The surface this nanobody covers is a patch of strands and loops bordered by a short, charged stretch of helix. It offers several aromatic side chains to pack against, with glutamates and arginines scattered around them. It belongs to a putative ACR protein (COG1430) from Lautropia.

Target sequence: MAAPAPAGLADGGTHWARGWRRAQGASIRMASLLLVAGTSLAGIQPAQATPPYRMPVVELEAGGQRIDAELARTEPERERGLMHRTVMPENHGMLFVFEQPAQYCFWMRNTLIPLTVAFLDEDGKVADLADMQPRDERSHCPSRPVRHALEMNQGWFDAHGVKVGDVVKGLETVPNGEPKP

Starting nanobody: EVQLLESGGGEVQPGGSLRLSCAASGFTFSSYIMSWYRQAPGKQREWVSTINRDDDPVYAESVKGRFTISRDNAKNTLYLQMSSLRAEDTAVYYCAKLRLRRFWTMNSPAGVDYWGQGTLVTVKP

Folding the sequences together gives this model.
């Protein structure tokens, strides 16, 4: 069997270990820490965290499939996006709505589910599609200025045959993006 | 607290070169997208170049092919190597730290979290 205790560690480690323990002891500091114990408190901030969704939902359609998209129209809504979500229903997404056209480059910091972003031109036509991996911080930029970006679960556009050049319907009912405060 | 300190500006003849540096402190430099902007007298501050954490740069059309942005995360320093300088490159150059959020914007100061003090580059006519 390949589990012989690493002798070396044992030896030097032994002394080290004792020193280690001694250091822990000296952690008088620590012992005490416990005090520390009070710790618990803060550590339990489960998702506290996440407040309920406040964003309105709009119906879009692409590839013959209805989409329920949360609108991210205000600066805080756009900045947060789908960060920290752990699951999203199959036909649910988020539509980012900006006041002015620009090349908004997206990335996946703090974003835990795989997504595809579709950058939409003024007619709702898909100008660019990009698959984005959880937590990957590479930038994904549209080829030209846009005011709308639609994020869906990765694979959704493929599954419904939506490609660059196809139209996402429903944008005419979407209010304009709010300016940065 | 965040500090961005630019250096390396000065006077140069047309066609010359300069290398700007921005020493960063007060934040985890390697975690942020960084940019250079510039502002000529009487003009609006304009975007020059942006580099992400993976050293992937993007440039304004007016400087593409002449300027190179780079970063050294071990030294917390952002660089701009400028070559083939022209009179219209005369400006105060600013180092910029972008906010961490789901997107950043090309060609716009929207999303800049903190600016440096600037360093002047003068290209003689």

Every structure and every change in binding described here is a computed prediction, with no measurement behind it. Each variant is built on the working design, the best one so far, and ranked against it. Mutations are always in the binder, and numbering runs sequentially along each chain instead of following an antibody scheme.

We begin with M106L in CDR3, where the methionine pairs backbones with target Gln103 and rests against Gln103, Cys105 and Cys141. The mutation is predicted to weaken binding. The model cannot place this variant reliably, so it is only an inference that branched leucine fits less well than flexible methionine.

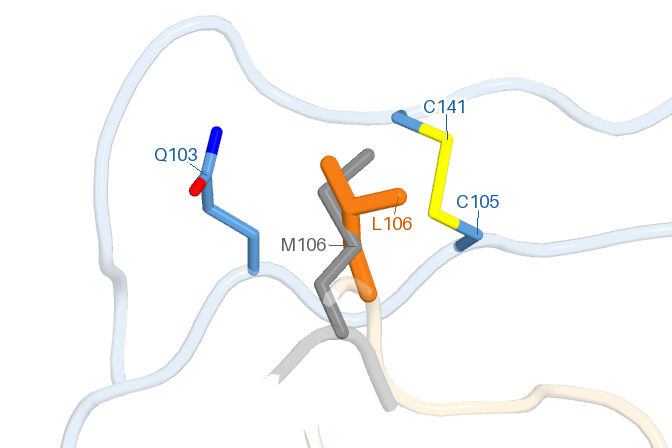
M106L, with the old side chain in gray, the new one in orange, and target Gln103, Cys105 and Cys141 in blue. Each close-up shows one of several predicted models, with close polar atoms joined by dashes; only those that persist from model to model count as bonds in the text.

L100G removes a CDR3 side chain that leans on target Arg109. In the prediction, it appears to boost binding, and it joins the working design. Gly100 only grazes target Glu79, while a backbone hydrogen bond to that glutamate is lost at binder Arg102 and gained at binder Arg101. Glycine's freedom may let the loop settle more comfortably.

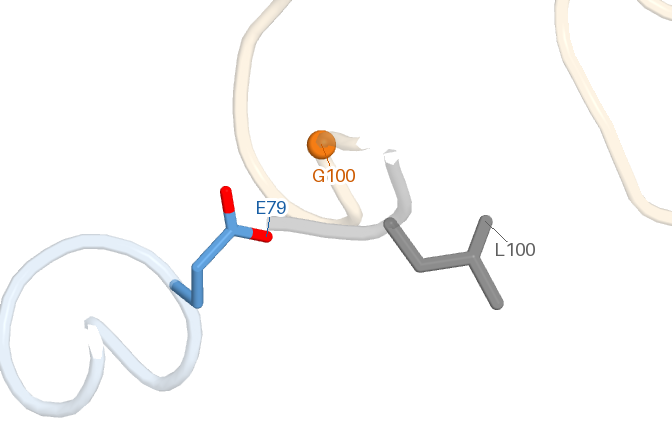
L100G near target Glu79, with the old binder laid onto the new pose.

N52S shortens a CDR2 asparagine that brushes target Glu137, Arg138 and Ser139. Adding it should make predicted binding about the same, so the working design keeps Asn52. Serine retains a faint contact with Glu137, and binder Asp56 comes to rest on target Arg138. One small polar residue seems to serve as well as another here.

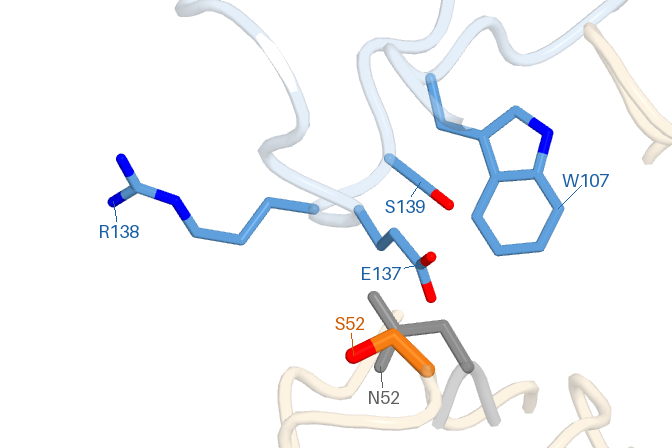
N52S beside target Trp107, Glu137, Arg138 and Ser139.

R102Y replaces a CDR3 arginine that packs against target Met83, hydrogen-bonds to the backbone of Trp107 and forms a salt bridge with Glu151. The variant's modelled engagement with the target likely fades sharply. No trustworthy bound structure emerges, perhaps because a neutral ring cannot reproduce arginine's reach and charge.

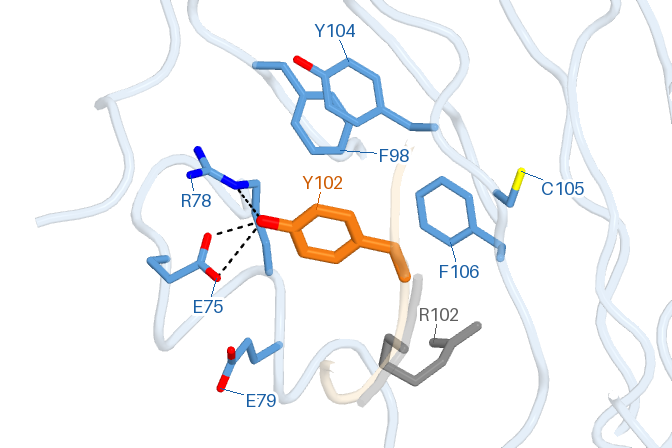
R102Y among target Arg78, Glu79, Phe98, Tyr104 and Phe106.

R53E reverses a charge in CDR2, where the arginine packs and forms a salt bridge with target Glu137 while lying near the like-charged Arg109. Relative to the working design, computed binding moves steeply downward. The variant's placement is uncertain, but turning attraction to Glu137 into repulsion is a plausible cause.

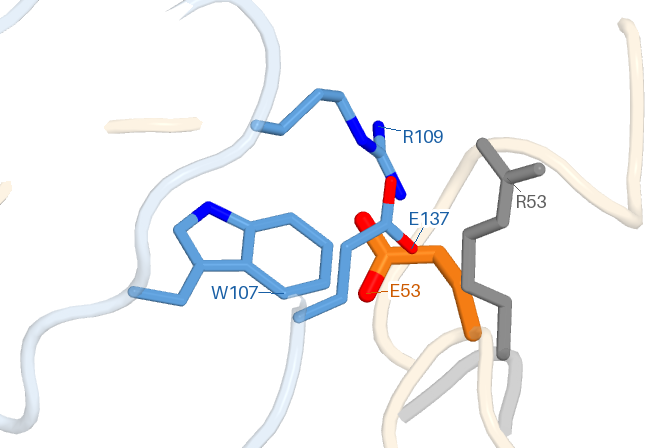
R53E laid onto the earlier design's pose, with target Trp107, Arg109 and Glu137.

W104L changes a CDR3 tryptophan that pairs backbones with target Cys105, lies against Cys105 and Ser139, and hydrogen-bonds to that serine. With leucine in place, predicted binding falls a long way, and the model finds no convincing arrangement. Leucine is hydrophobic too, so the broad ring and its hydrogen-bond donor are probably what is missed.

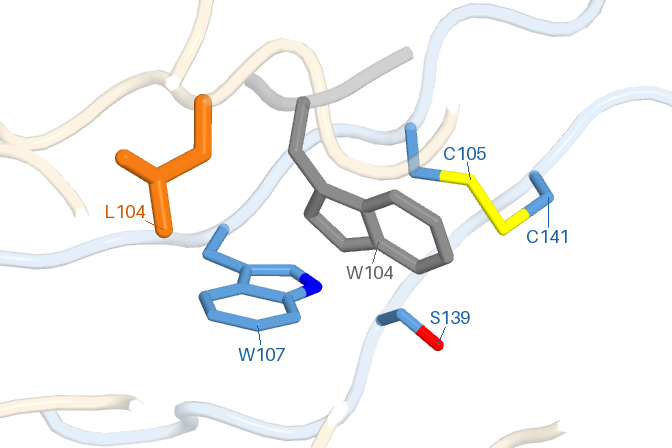
W104L with target Cys105, Trp107, Ser139 and Cys141.

The next variant combines D55G and F103W. Binder Asp55 in CDR2 has no lasting target contact, while binder Phe103 in CDR3 sits among target Arg78, Phe98, Tyr104 and Phe106. The pair is predicted to strengthen binding, and both mutations are carried forward. Trp103 keeps those neighbors and adds target Glu79, while Gly55 still makes no steady contact. Binder Arg53 and Asp56 also gain packing against target Arg109 and Arg138, respectively. A larger ring may fill the aromatic pocket better, but neither mutation is tested alone, so the credit stays shared.

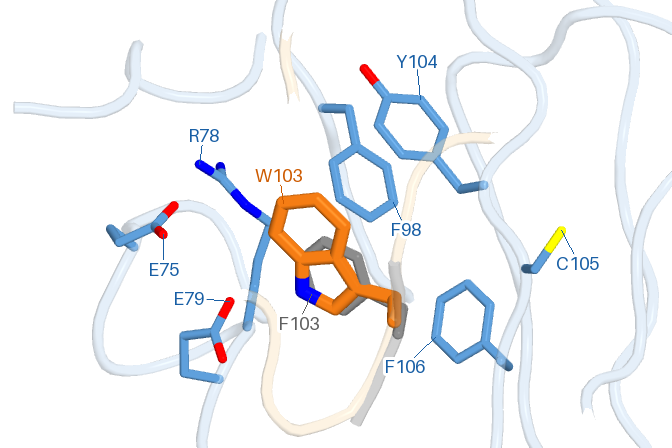
F103W among target Arg78, Glu79, Phe98, Tyr104 and Phe106.

R53Y swaps out the CDR2 arginine that now rests on target Arg109 and bridges to Glu137. In the model, it appears to compromise binding severely. Tyrosine packs against target Trp107, Arg109 and Glu137 and even hydrogen-bonds to Arg109. Elsewhere, binder Arg99 gains a salt bridge to target Glu79, and binder Asp56 leaves target Arg138. The new contacts apparently cannot make up for the lost charge pair with Glu137.

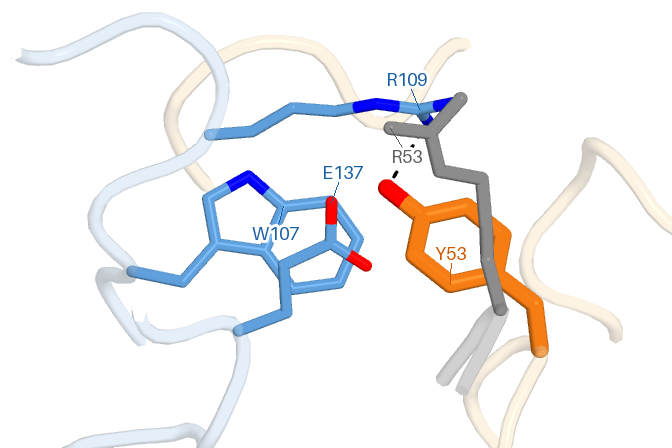
R53Y beside target Trp107, Arg109 and Glu137.

D54A comes together with M106L. Binder Asp54 in CDR2 lies near the like-charged target Glu137, and binder Met106 covers target Gln103, Cys105 and Cys141. Adding both is expected to make binding much weaker. Ala54 has no steady partner, and Leu106 keeps methionine's contacts, while binder Arg102 gains a hydrogen bond to target Thr111 and binder Asp56 loses its packing on target Arg138. These contacts do not explain so large a drop. M106L ranks lower alone on the starting design, but its share here is unknown.

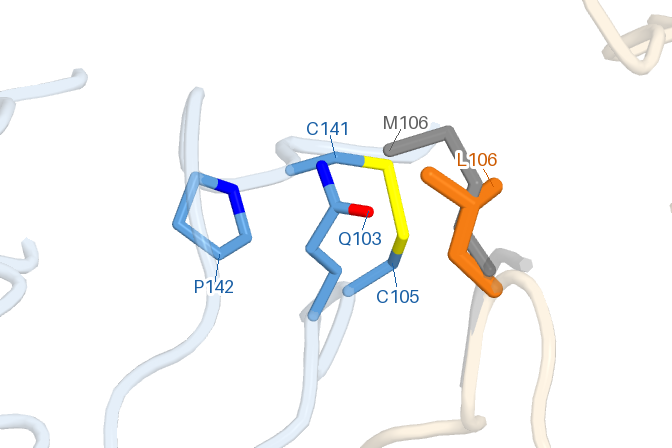
M106L with target Gln103, Cys105, Cys141 and Pro142.

R102K keeps the positive charge at a position touching target Glu79, Met83, Trp107 and Glu151. This variant's predicted engagement likely fades a great deal. Lysine preserves the Glu151 salt bridge and the bonds to the Trp107 backbone, but trades Met83 for target Phe96 and Phe106. Charge alone seems insufficient, and the site may need arginine's longer side chain with its flat guanidinium tip.

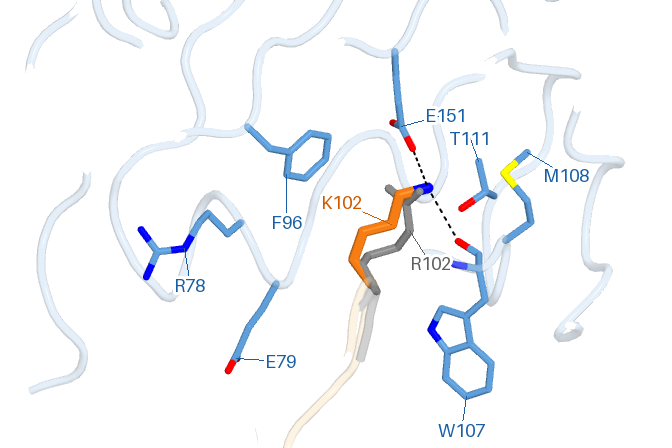
R102K among target Glu79, Phe96, Trp107 and Glu151.

W104P puts proline where the binder's tryptophan pairs with the backbone of target Cys105 and bonds to Ser139. Modelled binding moves far below that of the working design, with no dependable structure to inspect. Like leucine, proline lacks the indole ring, and it also has no backbone NH to donate, which could disrupt the pairing.

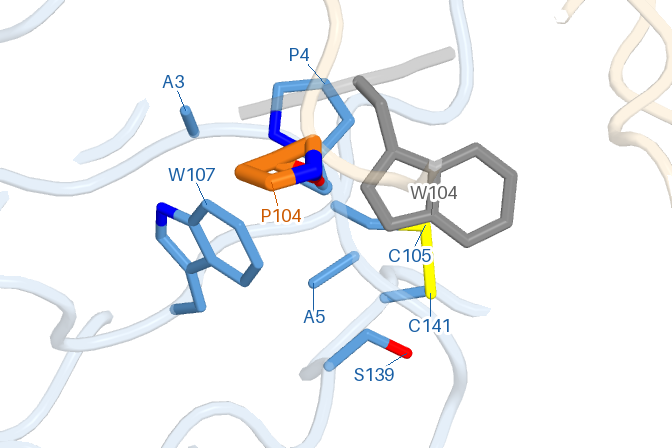
W104P with target residues including Cys105, Trp107, Ser139 and Cys141.

G111S adds a small side chain to a CDR3 glycine that just skims target Lys180. With serine in place, predicted binding rises substantially, and the mutation enters the working design. Ser111 makes no steady target contact, so its contacts do not account for the gain. One possibility is that a less flexible residue helps hold the loop in its bound shape.

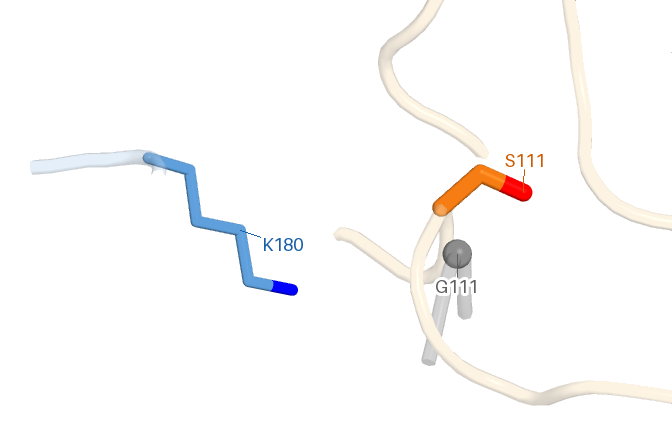
G111S near target Lys180.

R102V puts a short, branched residue in place of the arginine that reaches target Met83, Trp107 and Glu151. It greatly weakens predicted binding, and the model cannot settle on a placement. Valine has neither the length nor the charge to pair with Glu151, which probably explains the loss.

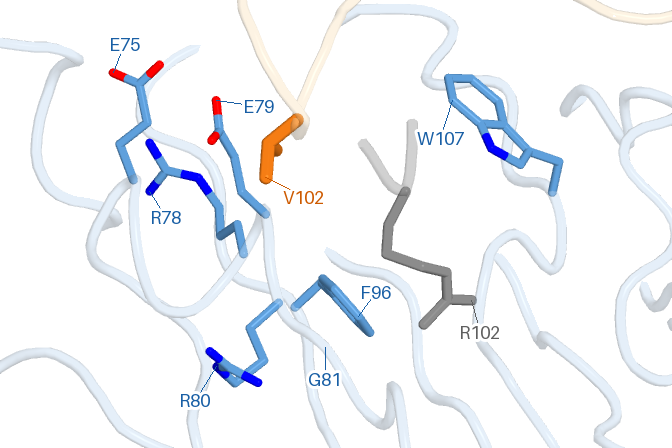
R102V laid onto the earlier design's pose, with target Glu75, Arg78, Glu79, Phe96 and Trp107.

D56I changes the CDR2 aspartate lying against target Arg138. By the calculation, it appears to compromise binding. Isoleucine packs against the same arginine, which suggests that aspartate's negative charge contributes something that hydrophobic contact does not.

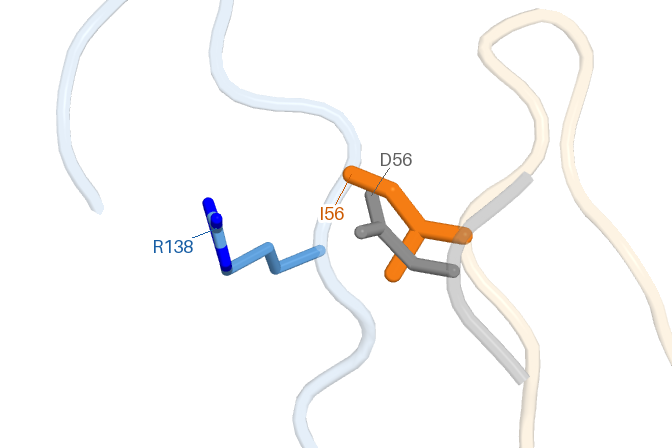
D56I beside target Arg138.

R102E reverses the charge of the CDR3 arginine that lies on target Met83 and bridges to Glu151. Adding it should make computed binding far weaker. No reliable complex is found, and repulsion from Glu151 would plausibly add to the loss of arginine's shape.

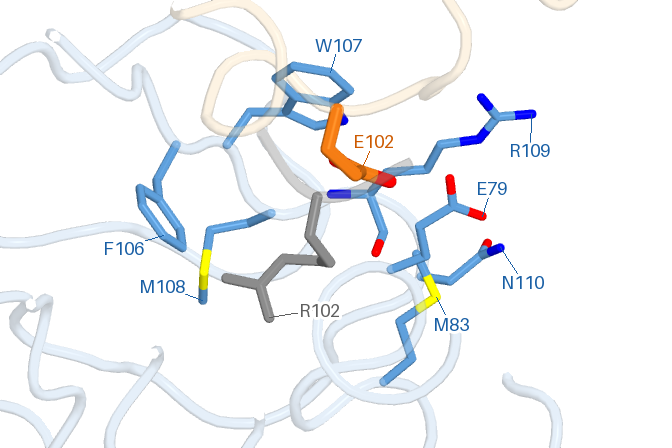
R102E laid onto the earlier design's pose, with target Glu79, Met83, Phe106 and Trp107.

N52D alters the CDR2 asparagine, which in the current working design hydrogen-bonds to the backbone of target Glu137. The variant's modelled engagement likely fades markedly. Asp52 holds no steady contact, and other interactions shift: binder Arg53 moves its packing from target Arg109 to Glu137, and binder Met106 loses its backbone bond to target Gln103. Since serine is tolerated here in an earlier design, the likelier problem is a new negative charge near Glu137.

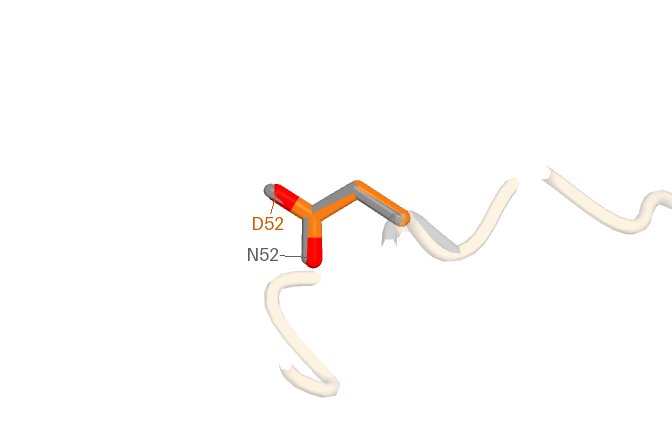
N52D, with the old binder laid onto the new pose and no target residue close enough to draw.

R53E is now made on the updated working design, where the arginine packs against target Arg109 and bridges to Glu137. Predicted binding again moves sharply downward. This time the contacts can be read: Glu53 still touches Arg109 and binder Asn52 gains contact with target Trp107, but the salt bridge is gone. As with tyrosine, losing the pairing with Glu137 seems to matter most.

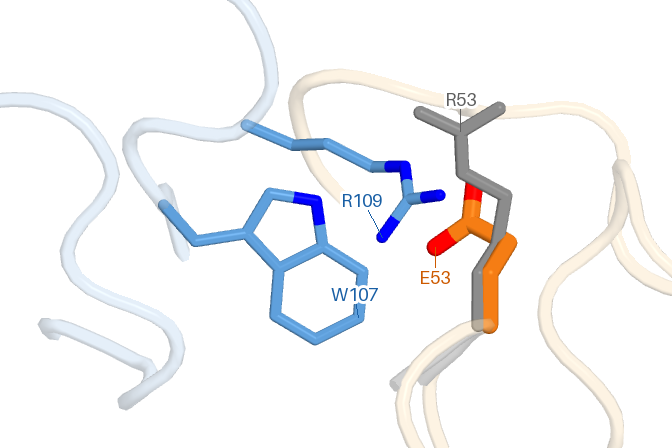
R53E beside target Trp107 and Arg109, with the old binder laid onto the new pose.

T105N and M106T change adjacent CDR3 residues, the threonine resting on target Tyr104 and the methionine on target Gln103, Cys105 and Cys141. With both in place, predicted binding falls heavily, and the binder's position is left unresolved. More polar side chains may pack poorly on this patch, though the two effects cannot be separated.

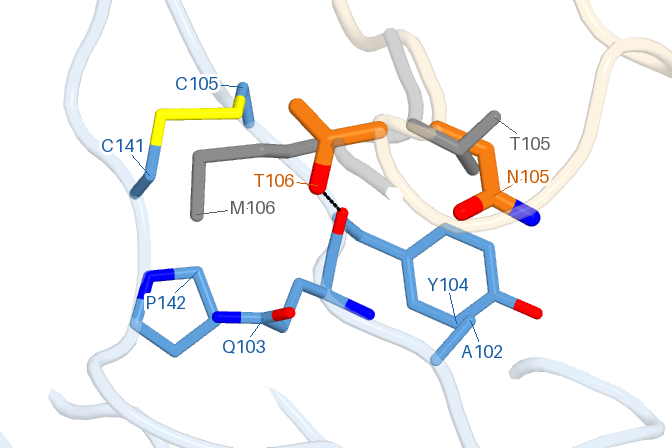
T105N and M106T with target Gln103, Tyr104, Cys105 and Cys141.

The best design of the series carries D55G, L100G, F103W and G111S. It ranks far above the start in predicted binding, and its interface is modelled with confidence.

Final nanobody: EVQLLESGGGEVQPGGSLRLSCAASGFTFSSYIMSWYRQAPGKQREWVSTINRDGDPVYAESVKGRFTISRDNAKNTLYLQMSSLRAEDTAVYYCAKLRGRRWWTMNSPASVDYWGQGTLVTVKP

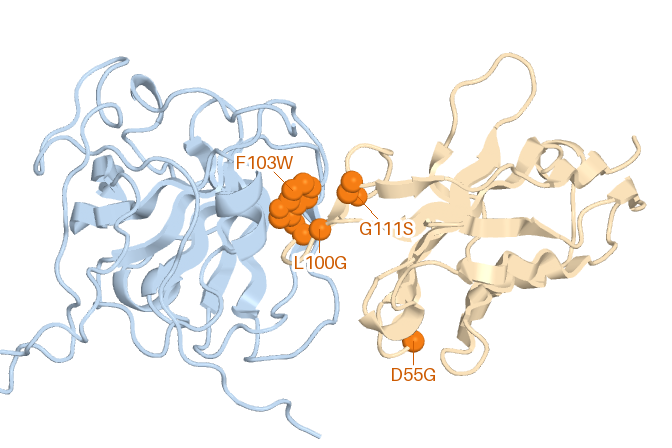
The whole final complex, with the target in pale blue, the binder in pale orange and the side chains that differ from the start as orange spheres.

The predictions favor a binder whose CDR3 pairs its backbone with target Gln103, Cys105 and Trp107 and presents particular side chains along the way. Binder position 102 wants arginine to reach target Met83 and Glu151, and even lysine is a poor substitute. Position 104 favors tryptophan against target Cys105 and Ser139, and position 106 favors methionine. Position 103 suits a large aromatic ring, with tryptophan preferred when accompanied by Gly55. Glycine at 100 and serine at 111 are favored despite little direct contact, perhaps through loop shape.

In CDR2, the predictions favor Arg53 facing target Glu137, Asp56 beside target Arg138, and a small, neutral polar residue at 52. They argue against acidic residues at binder positions 52, 53 and 102, against leucine or proline at 104, and against giving up the Arg53 salt bridge for extra packing.